# Designing a minibinder for a Pseudanabaena DUF433 protein

The target is a DUF433 domain-containing protein from an unclassified Pseudanabaena.

Target sequence: MTAIQEKSDIIRTERGLTINGTRITLYDLMDYLHAGYPVKLIRNYFFYITDQQFNAAITYIENHRKEVESEYQLVLLESDANRHYWEEINKEKFAQLTKHSPKPENRKAWEKLQVWKARLATEA

Starting binder sequence: QNLERFKGLSKEEREELQELVDLAKSEASEAKAAYELTRDRKYRRDKNVAMSIGDMLSSVPEDVKQAVDILTKIVGEQQ

Backbone model:
Amino acid sequence: MTAIQEKSDIIRTERGLTINGTRITLYDLMDYLHAGYPVKLIRNYFFYITDQQFNAAITYIENHRKEVESEYQLVLLESDANRHYWEEINKEKFAQLTKHSPKPENRKAWEKLQVWKARLATEA
Amino acid sequence: QNLERFKGLSKEEREELQELVDLAKSEASEAKAAYELTRDRKYRRDKNVAMSIGDMLSSVPEDVKQAVDILTKIVGEQQ
Repeated sequence: MTAIQEKSDIIRTERGLTINGTRITLYDLMDYLHAGYPVKLIRNYFFYITDQQFNAAITYIENHRKEVESEYQLVLLESDANRHYWEEINKEKFAQLTKHSPKPENRKAWEKLQVWKARLATEA
Repeated sequence: QNLERFKGLSKEEREELQELVDLAKSEASEAKAAYELTRDRKYRRDKNVAMSIGDMLSSVPEDVKQAVDILTKIVGEQQ
């Protein structure tokens, strides 16, 4: 850490609360934390930043939860409006891509996952 | 530490894990397509999570267990 930089690891930009030196906002992390994903998985996705940068973001969220949550809700509102716009433009293509895609291999994949879960559980 | 439970996998087990990696890539591809059509942050997140599962399936046994649990949840939600 250079002594010349007065800014903390988390700074405010036009995109909001941001990890200094990156384009990653704290709201990007909130997408995963709000969904309950383990921090280790989130860290793995953000492999291109340092542990210090990642940990600073997590710590900031923990210490400023109300502020970050409030701003995250505004981000979600803006995102929802944007989604309605794009979903309308692409409604036919999106309907074809339904979450209910008829994929026969999903049944085989599910069965295979259950075998692995059982195998790994007995090793615990 | 090297985990005492880590074991060399048979060729068959490696091939089965590769199939789970391919499944995770398929889930990522579907989420990516949905993101491109909707710009919904949920799909961008889901794409990134599914991609990260592939890395976890290639690492130490604890990560494999966690990756299988997460992938099972993702696949189960699509049924």

All structures and changes in binding here are computational predictions, not measurements.

## R39V

What happens when Arg39, in the loop between the binder's second and third helices, becomes valine?

Result: The change is predicted to impair binding greatly. Arg39 rests against the target's Trp86, and with valine there is no reliable model of the complex. A short, branched side chain may fail to reach the indole ring or may suit the loop poorly. The starting design stays.

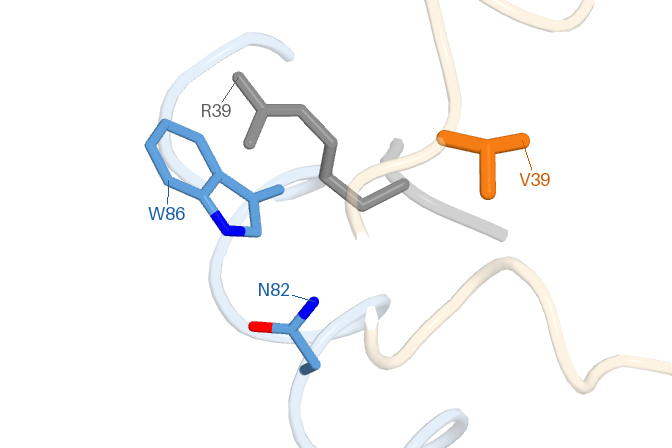
R39V overlaid on the earlier design's pose near target Asn82 and Trp86, with the old side chain gray, the new one orange and target residues blue. These views use one predicted model apiece and draw its polar contacts as dashes; the text follows the consensus of the predictions, so the two can differ.

## V49I

How does the binder fare with isoleucine in place of Val49, in its third helix?

Result: This design is expected to be a much stronger binder. Both side chains nestle against the target's Tyr32, Tyr37 and Leu41, so the extra carbon probably fills the same hydrophobic patch more completely. Nearby, binder Ser52 gains packing against target Tyr45. V49I is carried forward in the new best design so far.

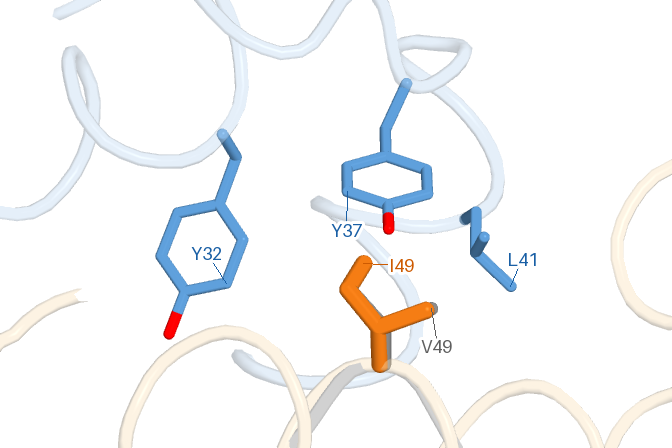
V49I with target Tyr32, Tyr37 and Leu41.

## V21I

What does the same substitution do at Val21, in the binder's second helix?

Result: The modelled interaction is about as strong as before. Neither side chain keeps a steady contact with the target, so the added carbon has no target surface to cover. Contacts elsewhere shift in both directions, and the change is not kept.

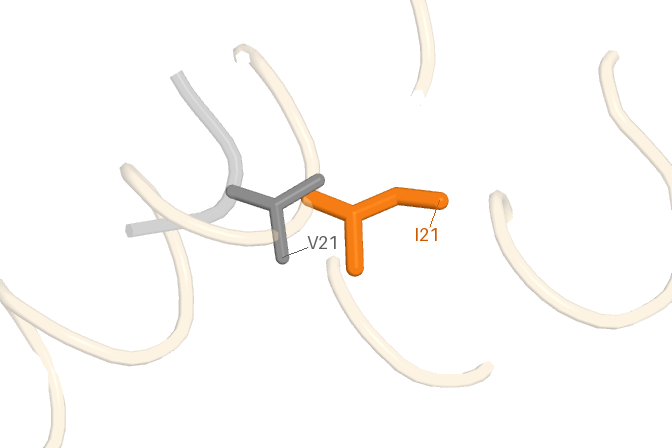
V21I, with no target residue close enough to be drawn.

## S52N

What follows from replacing Ser52, in the binder's third helix, with asparagine?

Result: The modelled interaction gets much weaker. Serine packs against the target's Leu41 and Tyr45 and hydrogen-bonds to Asn44 and the backbone of Leu41. Asparagine only grazes these three residues, and binder Ile53 also loses its contact with Leu41. The longer amide seems to fit this close-packed spot badly, so Ser52 stays.

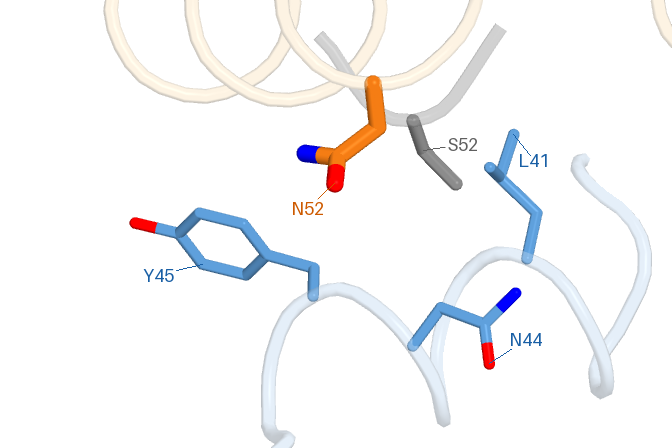
S52N with target Leu41, Asn44 and Tyr45.

## D55E

Does it matter if Asp55, in the binder's third helix, is lengthened to glutamate?

Result: D55E is predicted to impair binding. Aspartate brushes the target's Asn44, and glutamate makes only marginal contact with Asn44 and Phe47. Meanwhile, a backbone hydrogen bond between binder Ser52 and target Asn44 disappears. The longer acid may unsettle its neighbors while adding little itself, and it is dropped.

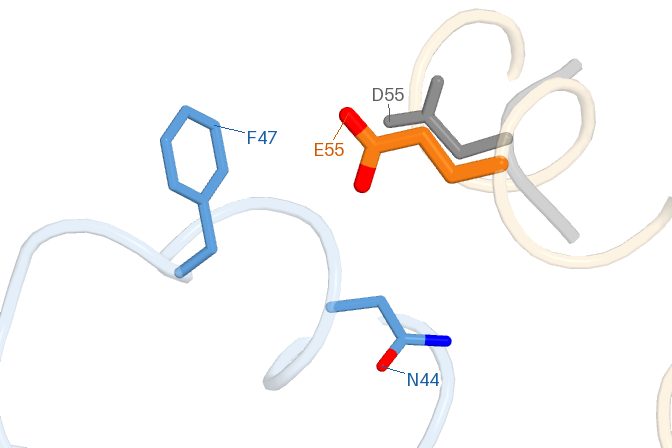
D55E with target Asn44 and Phe47.

## D63G

What is the effect of glycine in place of Asp63, in the binder's fourth helix?

Result: A much weaker binder is expected. Aspartate lightly touches the target's positively charged Lys40, whereas glycine has no lasting contact, and binder Ile70 also comes away from target Pro38. Removing the complementary charge may contribute, as may glycine's tendency to loosen a helix. Asp63 is retained.

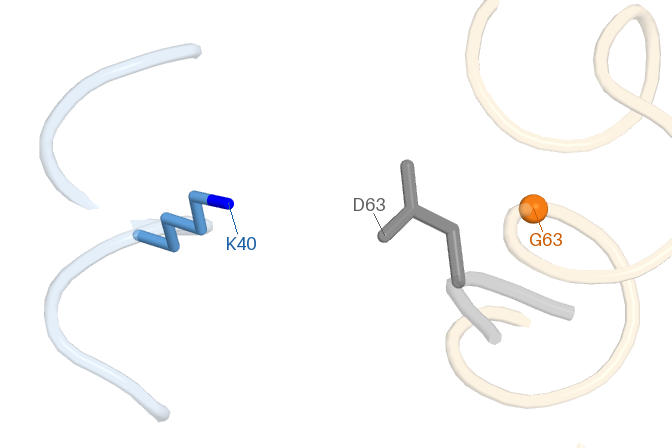
D63G with target Lys40.

## K65P

How does the design respond to proline at Lys65, also in the binder's fourth helix?

Result: Predicted binding is essentially unchanged. Proline lies against the target's Leu120 just as lysine does, which suggests that this contact needs only a little hydrocarbon surface. Proline often disrupts helices but may be tolerated this near the start of one. The best design so far keeps Lys65.

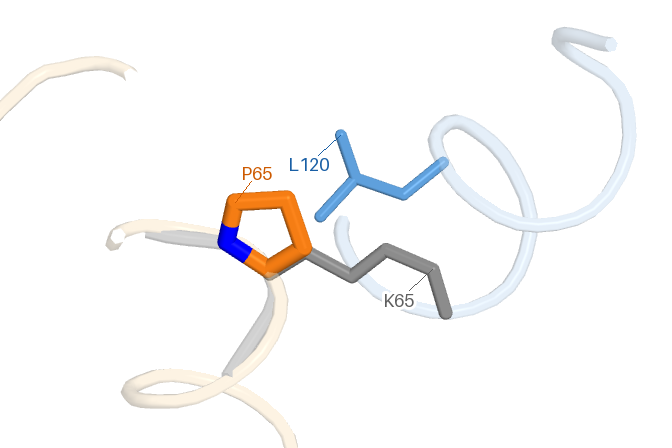
K65P with target Leu120.

## Q66M

What comes of exchanging Gln66, in the binder's fourth helix, for methionine?

Result: The modelled interaction gets stronger. Glutamine only skims the target's Pro38 and Lys40, while methionine packs against both. Its flexible, nonpolar chain probably suits the proline ring and the hydrocarbon stem of the lysine better than an amide does. Q66M joins V49I in the best design so far.

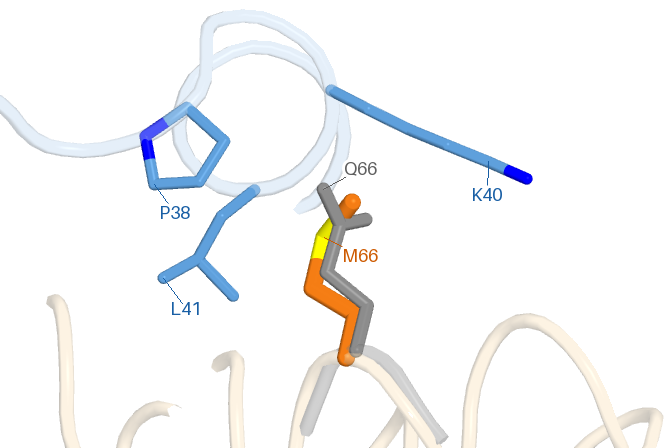
Q66M with target Pro38, Lys40 and Leu41.

## E30Y

What if Glu30, in the binder's second helix, becomes tyrosine?

Result: This design is expected to be a weaker binder. Glutamate has only glancing contact with the target's Leu97 and Pro102, and tyrosine settles against Leu97. Farther along the interface, however, binder Glu13 and Leu17 leave target Trp116, and binder Leu20 leaves target Leu113. The ring may shift the helix at a cost greater than its gains. Glu30 stays.

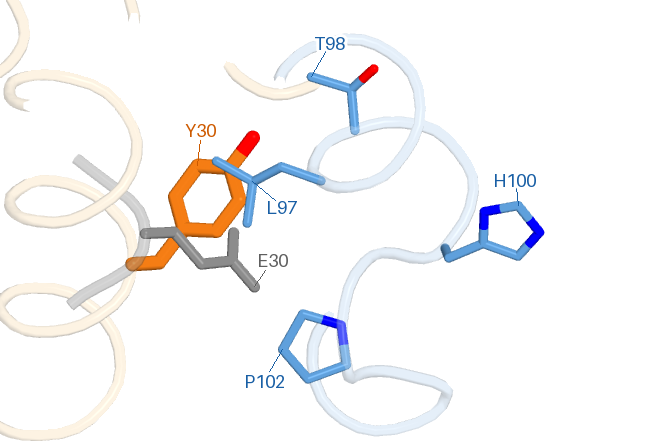
E30Y with target Leu97, Thr98, His100 and Pro102.

## S52V

How does valine compare with Ser52 in the binder's third helix?

Result: The change is predicted to leave binding about the same. Valine gives up serine's hydrogen bonds but packs against the target's Leu41, Asn44 and Tyr45. Taken with S52N, which loses both the bonds and the packing, this suggests that a compact, snug fit matters more here than polarity. Serine is kept.

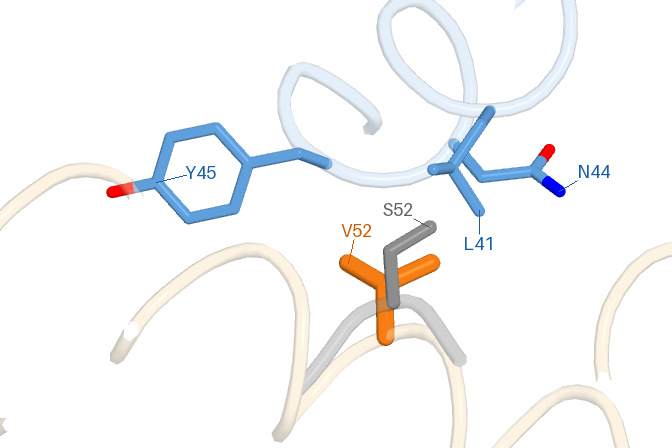
S52V with target Leu41, Asn44 and Tyr45.

## S26D

What does a negative charge do in place of Ser26, in the binder's second helix?

Result: The modelled interaction gets neither stronger nor weaker to any clear degree. Serine and aspartate both lack a steady target contact, and the rest of the interface holds. The charge apparently finds no partner, and the change is not adopted.

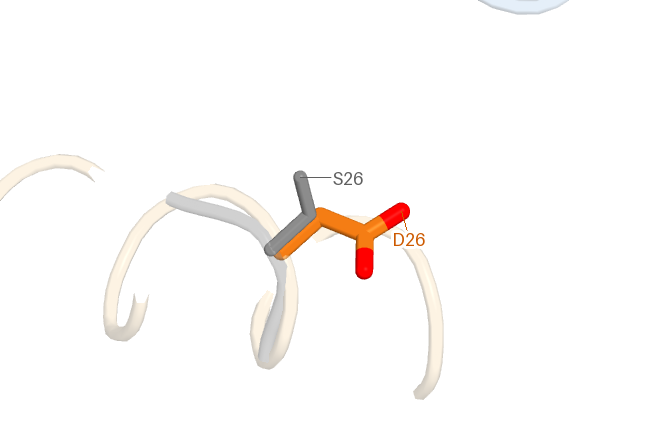
S26D, with no target residue near enough to be shown.

## P61S

What happens if serine replaces Pro61, near the start of the binder's fourth helix?

Result: P61S is predicted to impair binding severely, and no dependable bound arrangement emerges. Pro61 has no steady contact with the target, so contacts do not explain the loss. Its rigid ring may help set the position of the fourth helix. The proline remains.

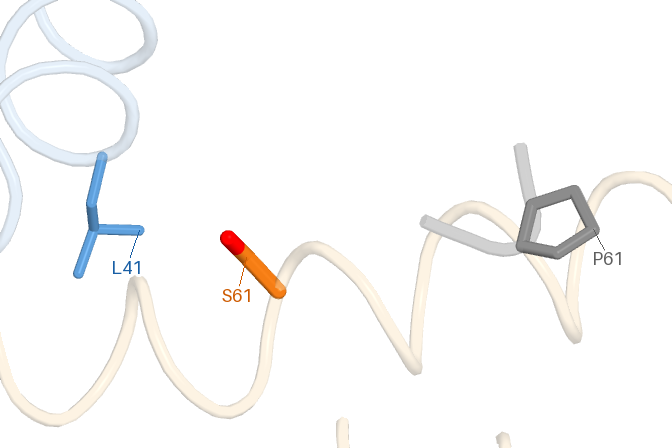
P61S superimposed on the earlier design's pose, with target Leu41.

## V64L

How does the binder do with leucine at Val64, in its fourth helix?

Result: The modelled interaction weakens sharply. Valine only just reaches the target's Leu120, while leucine packs against both Leu120 and Trp116. Yet in the third helix, binder Met51 loses target Tyr45, and binder Ser52 loses its packing and hydrogen bond with target Leu41. The added bulk may displace the binder from that patch. Val64 is retained.

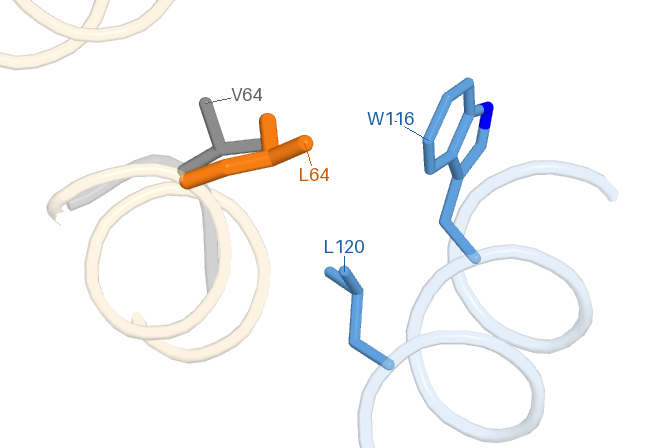
V64L with target Trp116 and Leu120.

## E36I

What is the outcome when Glu36, late in the binder's second helix, becomes isoleucine?

Result: The design is expected to be a far weaker binder, and its placement on the target becomes uncertain. Glu36 makes no persistent target contact, leaving the cause unclear. A branched, hydrophobic residue might disturb the binder's own structure near the loop. The change is discarded.

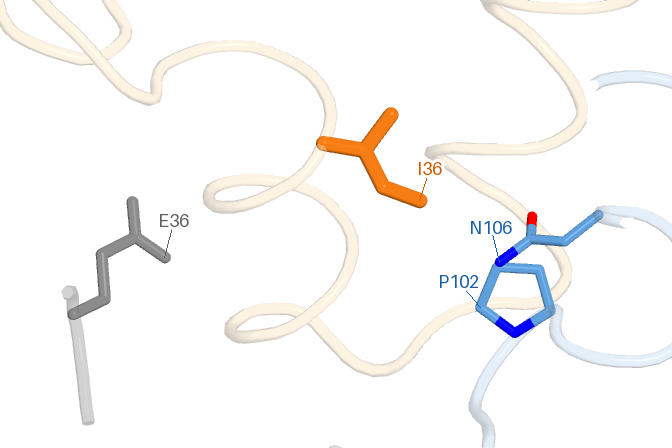
E36I laid onto the earlier design's pose, with target Pro102 and Asn106.

## L20W

What does tryptophan do in place of Leu20, in the binder's second helix?

Result: Little changes in predicted binding. Leucine packs against the target's Leu113 and Trp116, and tryptophan extends this to Ala109 and Lys112. In exchange, binder Glu16 loses its salt bridge to target Arg119, and binder Glu19 and Leu23 lose packing. The gains and losses plausibly cancel, and Leu20 stays.

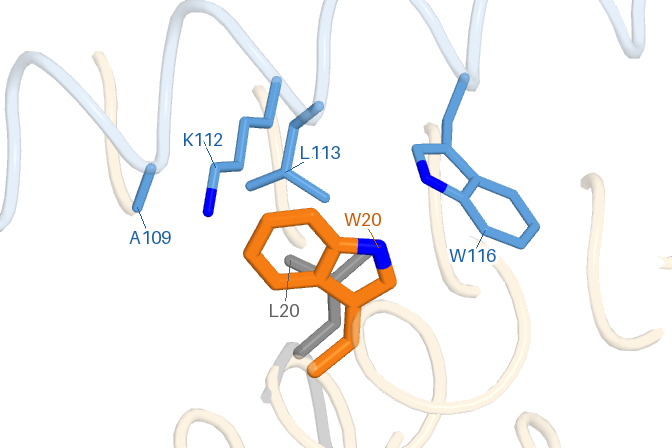
L20W with target Ala109, Lys112, Leu113 and Trp116.

## N48D

Does swapping Asn48 for aspartate, in the binder's third helix, make a difference?

Result: This design is expected to bind about as well as the best design so far. Both residues pack against and hydrogen-bond to the target's Tyr32 and Tyr45. An amide and a carboxylate of similar size can each accept bonds from tyrosine hydroxyls, which probably explains the tolerance. Asn48 is kept.

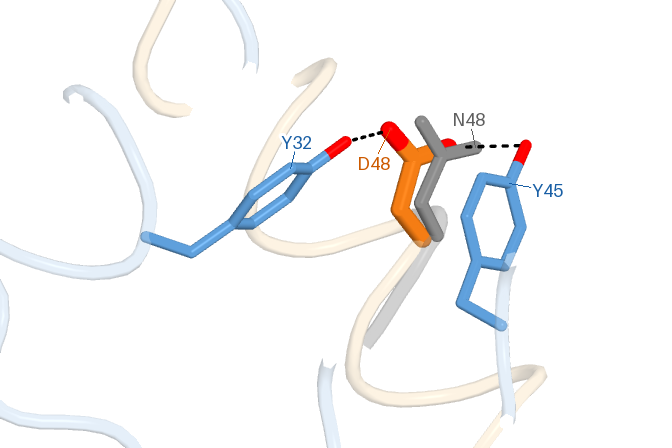
N48D with target Tyr32 and Tyr45.

## E16Q

What happens when Glu16, in the binder's second helix, becomes glutamine?

Result: The modelled interaction gets weaker. Both side chains lie against the target's Trp116, but glutamate's salt bridge to target Arg119 becomes a hydrogen bond from a neutral side chain. Binder Glu13 also loses contact with Trp116. The negative charge appears useful beside this arginine, and Glu16 remains.

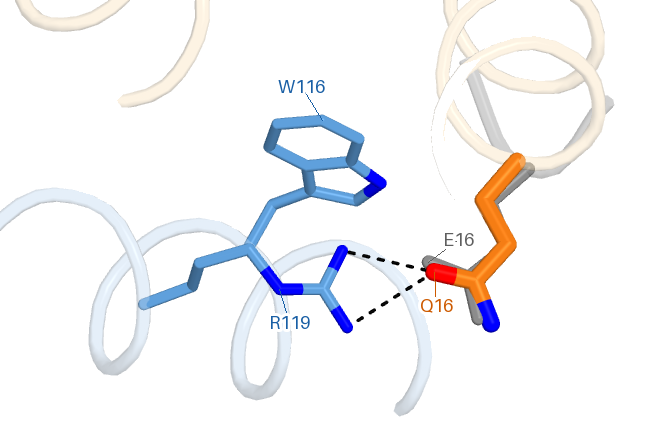
E16Q with target Trp116 and Arg119.

## R41L

How does leucine perform in place of Arg41, at the start of the binder's third helix?

Result: A large loss of binding is predicted, with no trustworthy model of the complex. Arg41 forms salt bridges with the target's Asp28 and Asp31, hydrogen-bonds to the backbone of Tyr27, and packs against Asp31, Val75 and Ser79. Leucine has neither the charge nor the hydrogen-bond donors for this acidic site, so an anchor is probably lost. Arg41 stays.

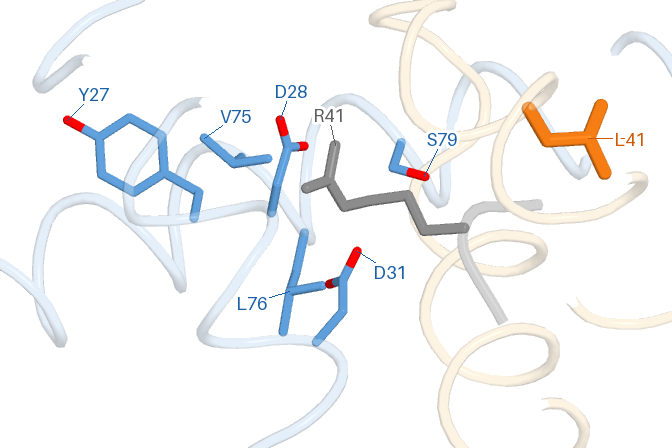
R41L placed on the earlier design's pose, with target Tyr27, Asp28, Asp31, Val75, Leu76 and Ser79.

## L23Y

What results from putting tyrosine at Leu23, in the binder's second helix?

Result: The modelled interaction holds roughly steady. Tyrosine preserves leucine's contact with the target's Ala109, adds packing against Glu105 and Asn106, and hydrogen-bonds to Asn106. The contacts do not show why this brings no benefit, though polar bonds at an exposed edge often just replace bonds to water. The change is not kept.

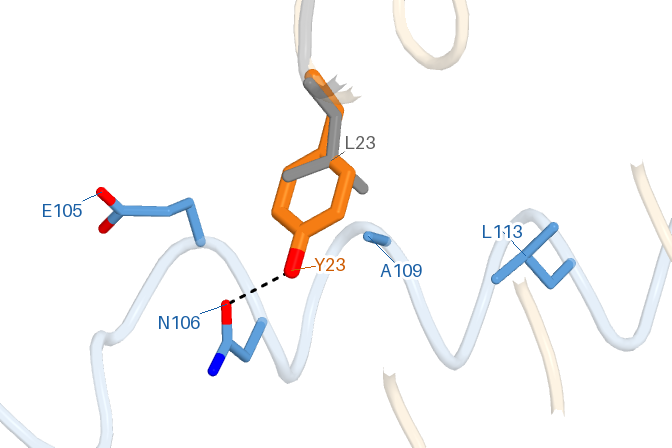
L23Y with target Glu105, Asn106, Ala109 and Leu113.

## The final design

The best design overall carries V49I+Q66M and is expected to be a much stronger binder than the starting design.

Final binder sequence: QNLERFKGLSKEEREELQELVDLAKSEASEAKAAYELTRDRKYRRDKNIAMSIGDMLSSVPEDVKMAVDILTKIVGEQQ

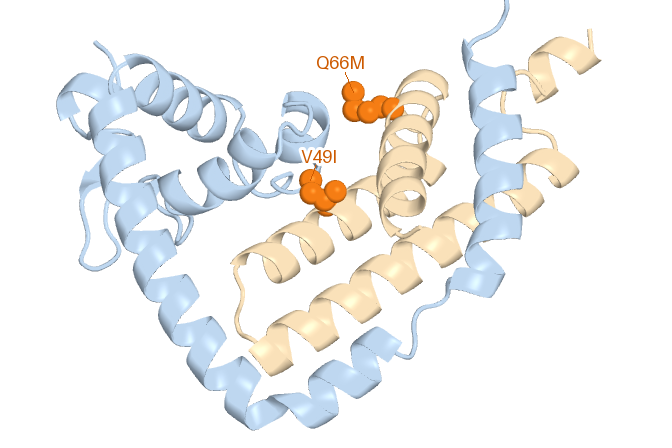
The whole final complex, with the target pale blue, the binder pale orange and the side chains that differ from the start as orange spheres.

## What this target wants from a binder

The predictions favor close hydrophobic packing around the target's Tyr32, Tyr37, Pro38, Lys40 and Leu41, supplied by isoleucine at binder position 49 and methionine at 66. Beside this patch, binder position 52 suits a compact serine or valine, and 48 suits asparagine or aspartate that can hydrogen-bond to target Tyr32 and Tyr45.

They also favor matched charges: binder Arg41 at the target's Asp28 and Asp31, Glu16 at its Arg119, and probably Asp63 near its Lys40. Binder Arg39 is preferred over valine against target Trp86.

The target's helix bearing Leu113, Trp116 and Leu120 takes nonpolar side chains, including binder Leu20, Val68 and Leu71, although the last two are untested. Extra bulk along this helix brings no predicted gain at binder positions 20 and 23, and a large loss at 64.

The predictions argue against asparagine at binder position 52, glutamate at 55, glycine at 63 and tyrosine at 30. They also favor keeping binder Pro61 and Glu36, which appear to matter without steadily touching the target.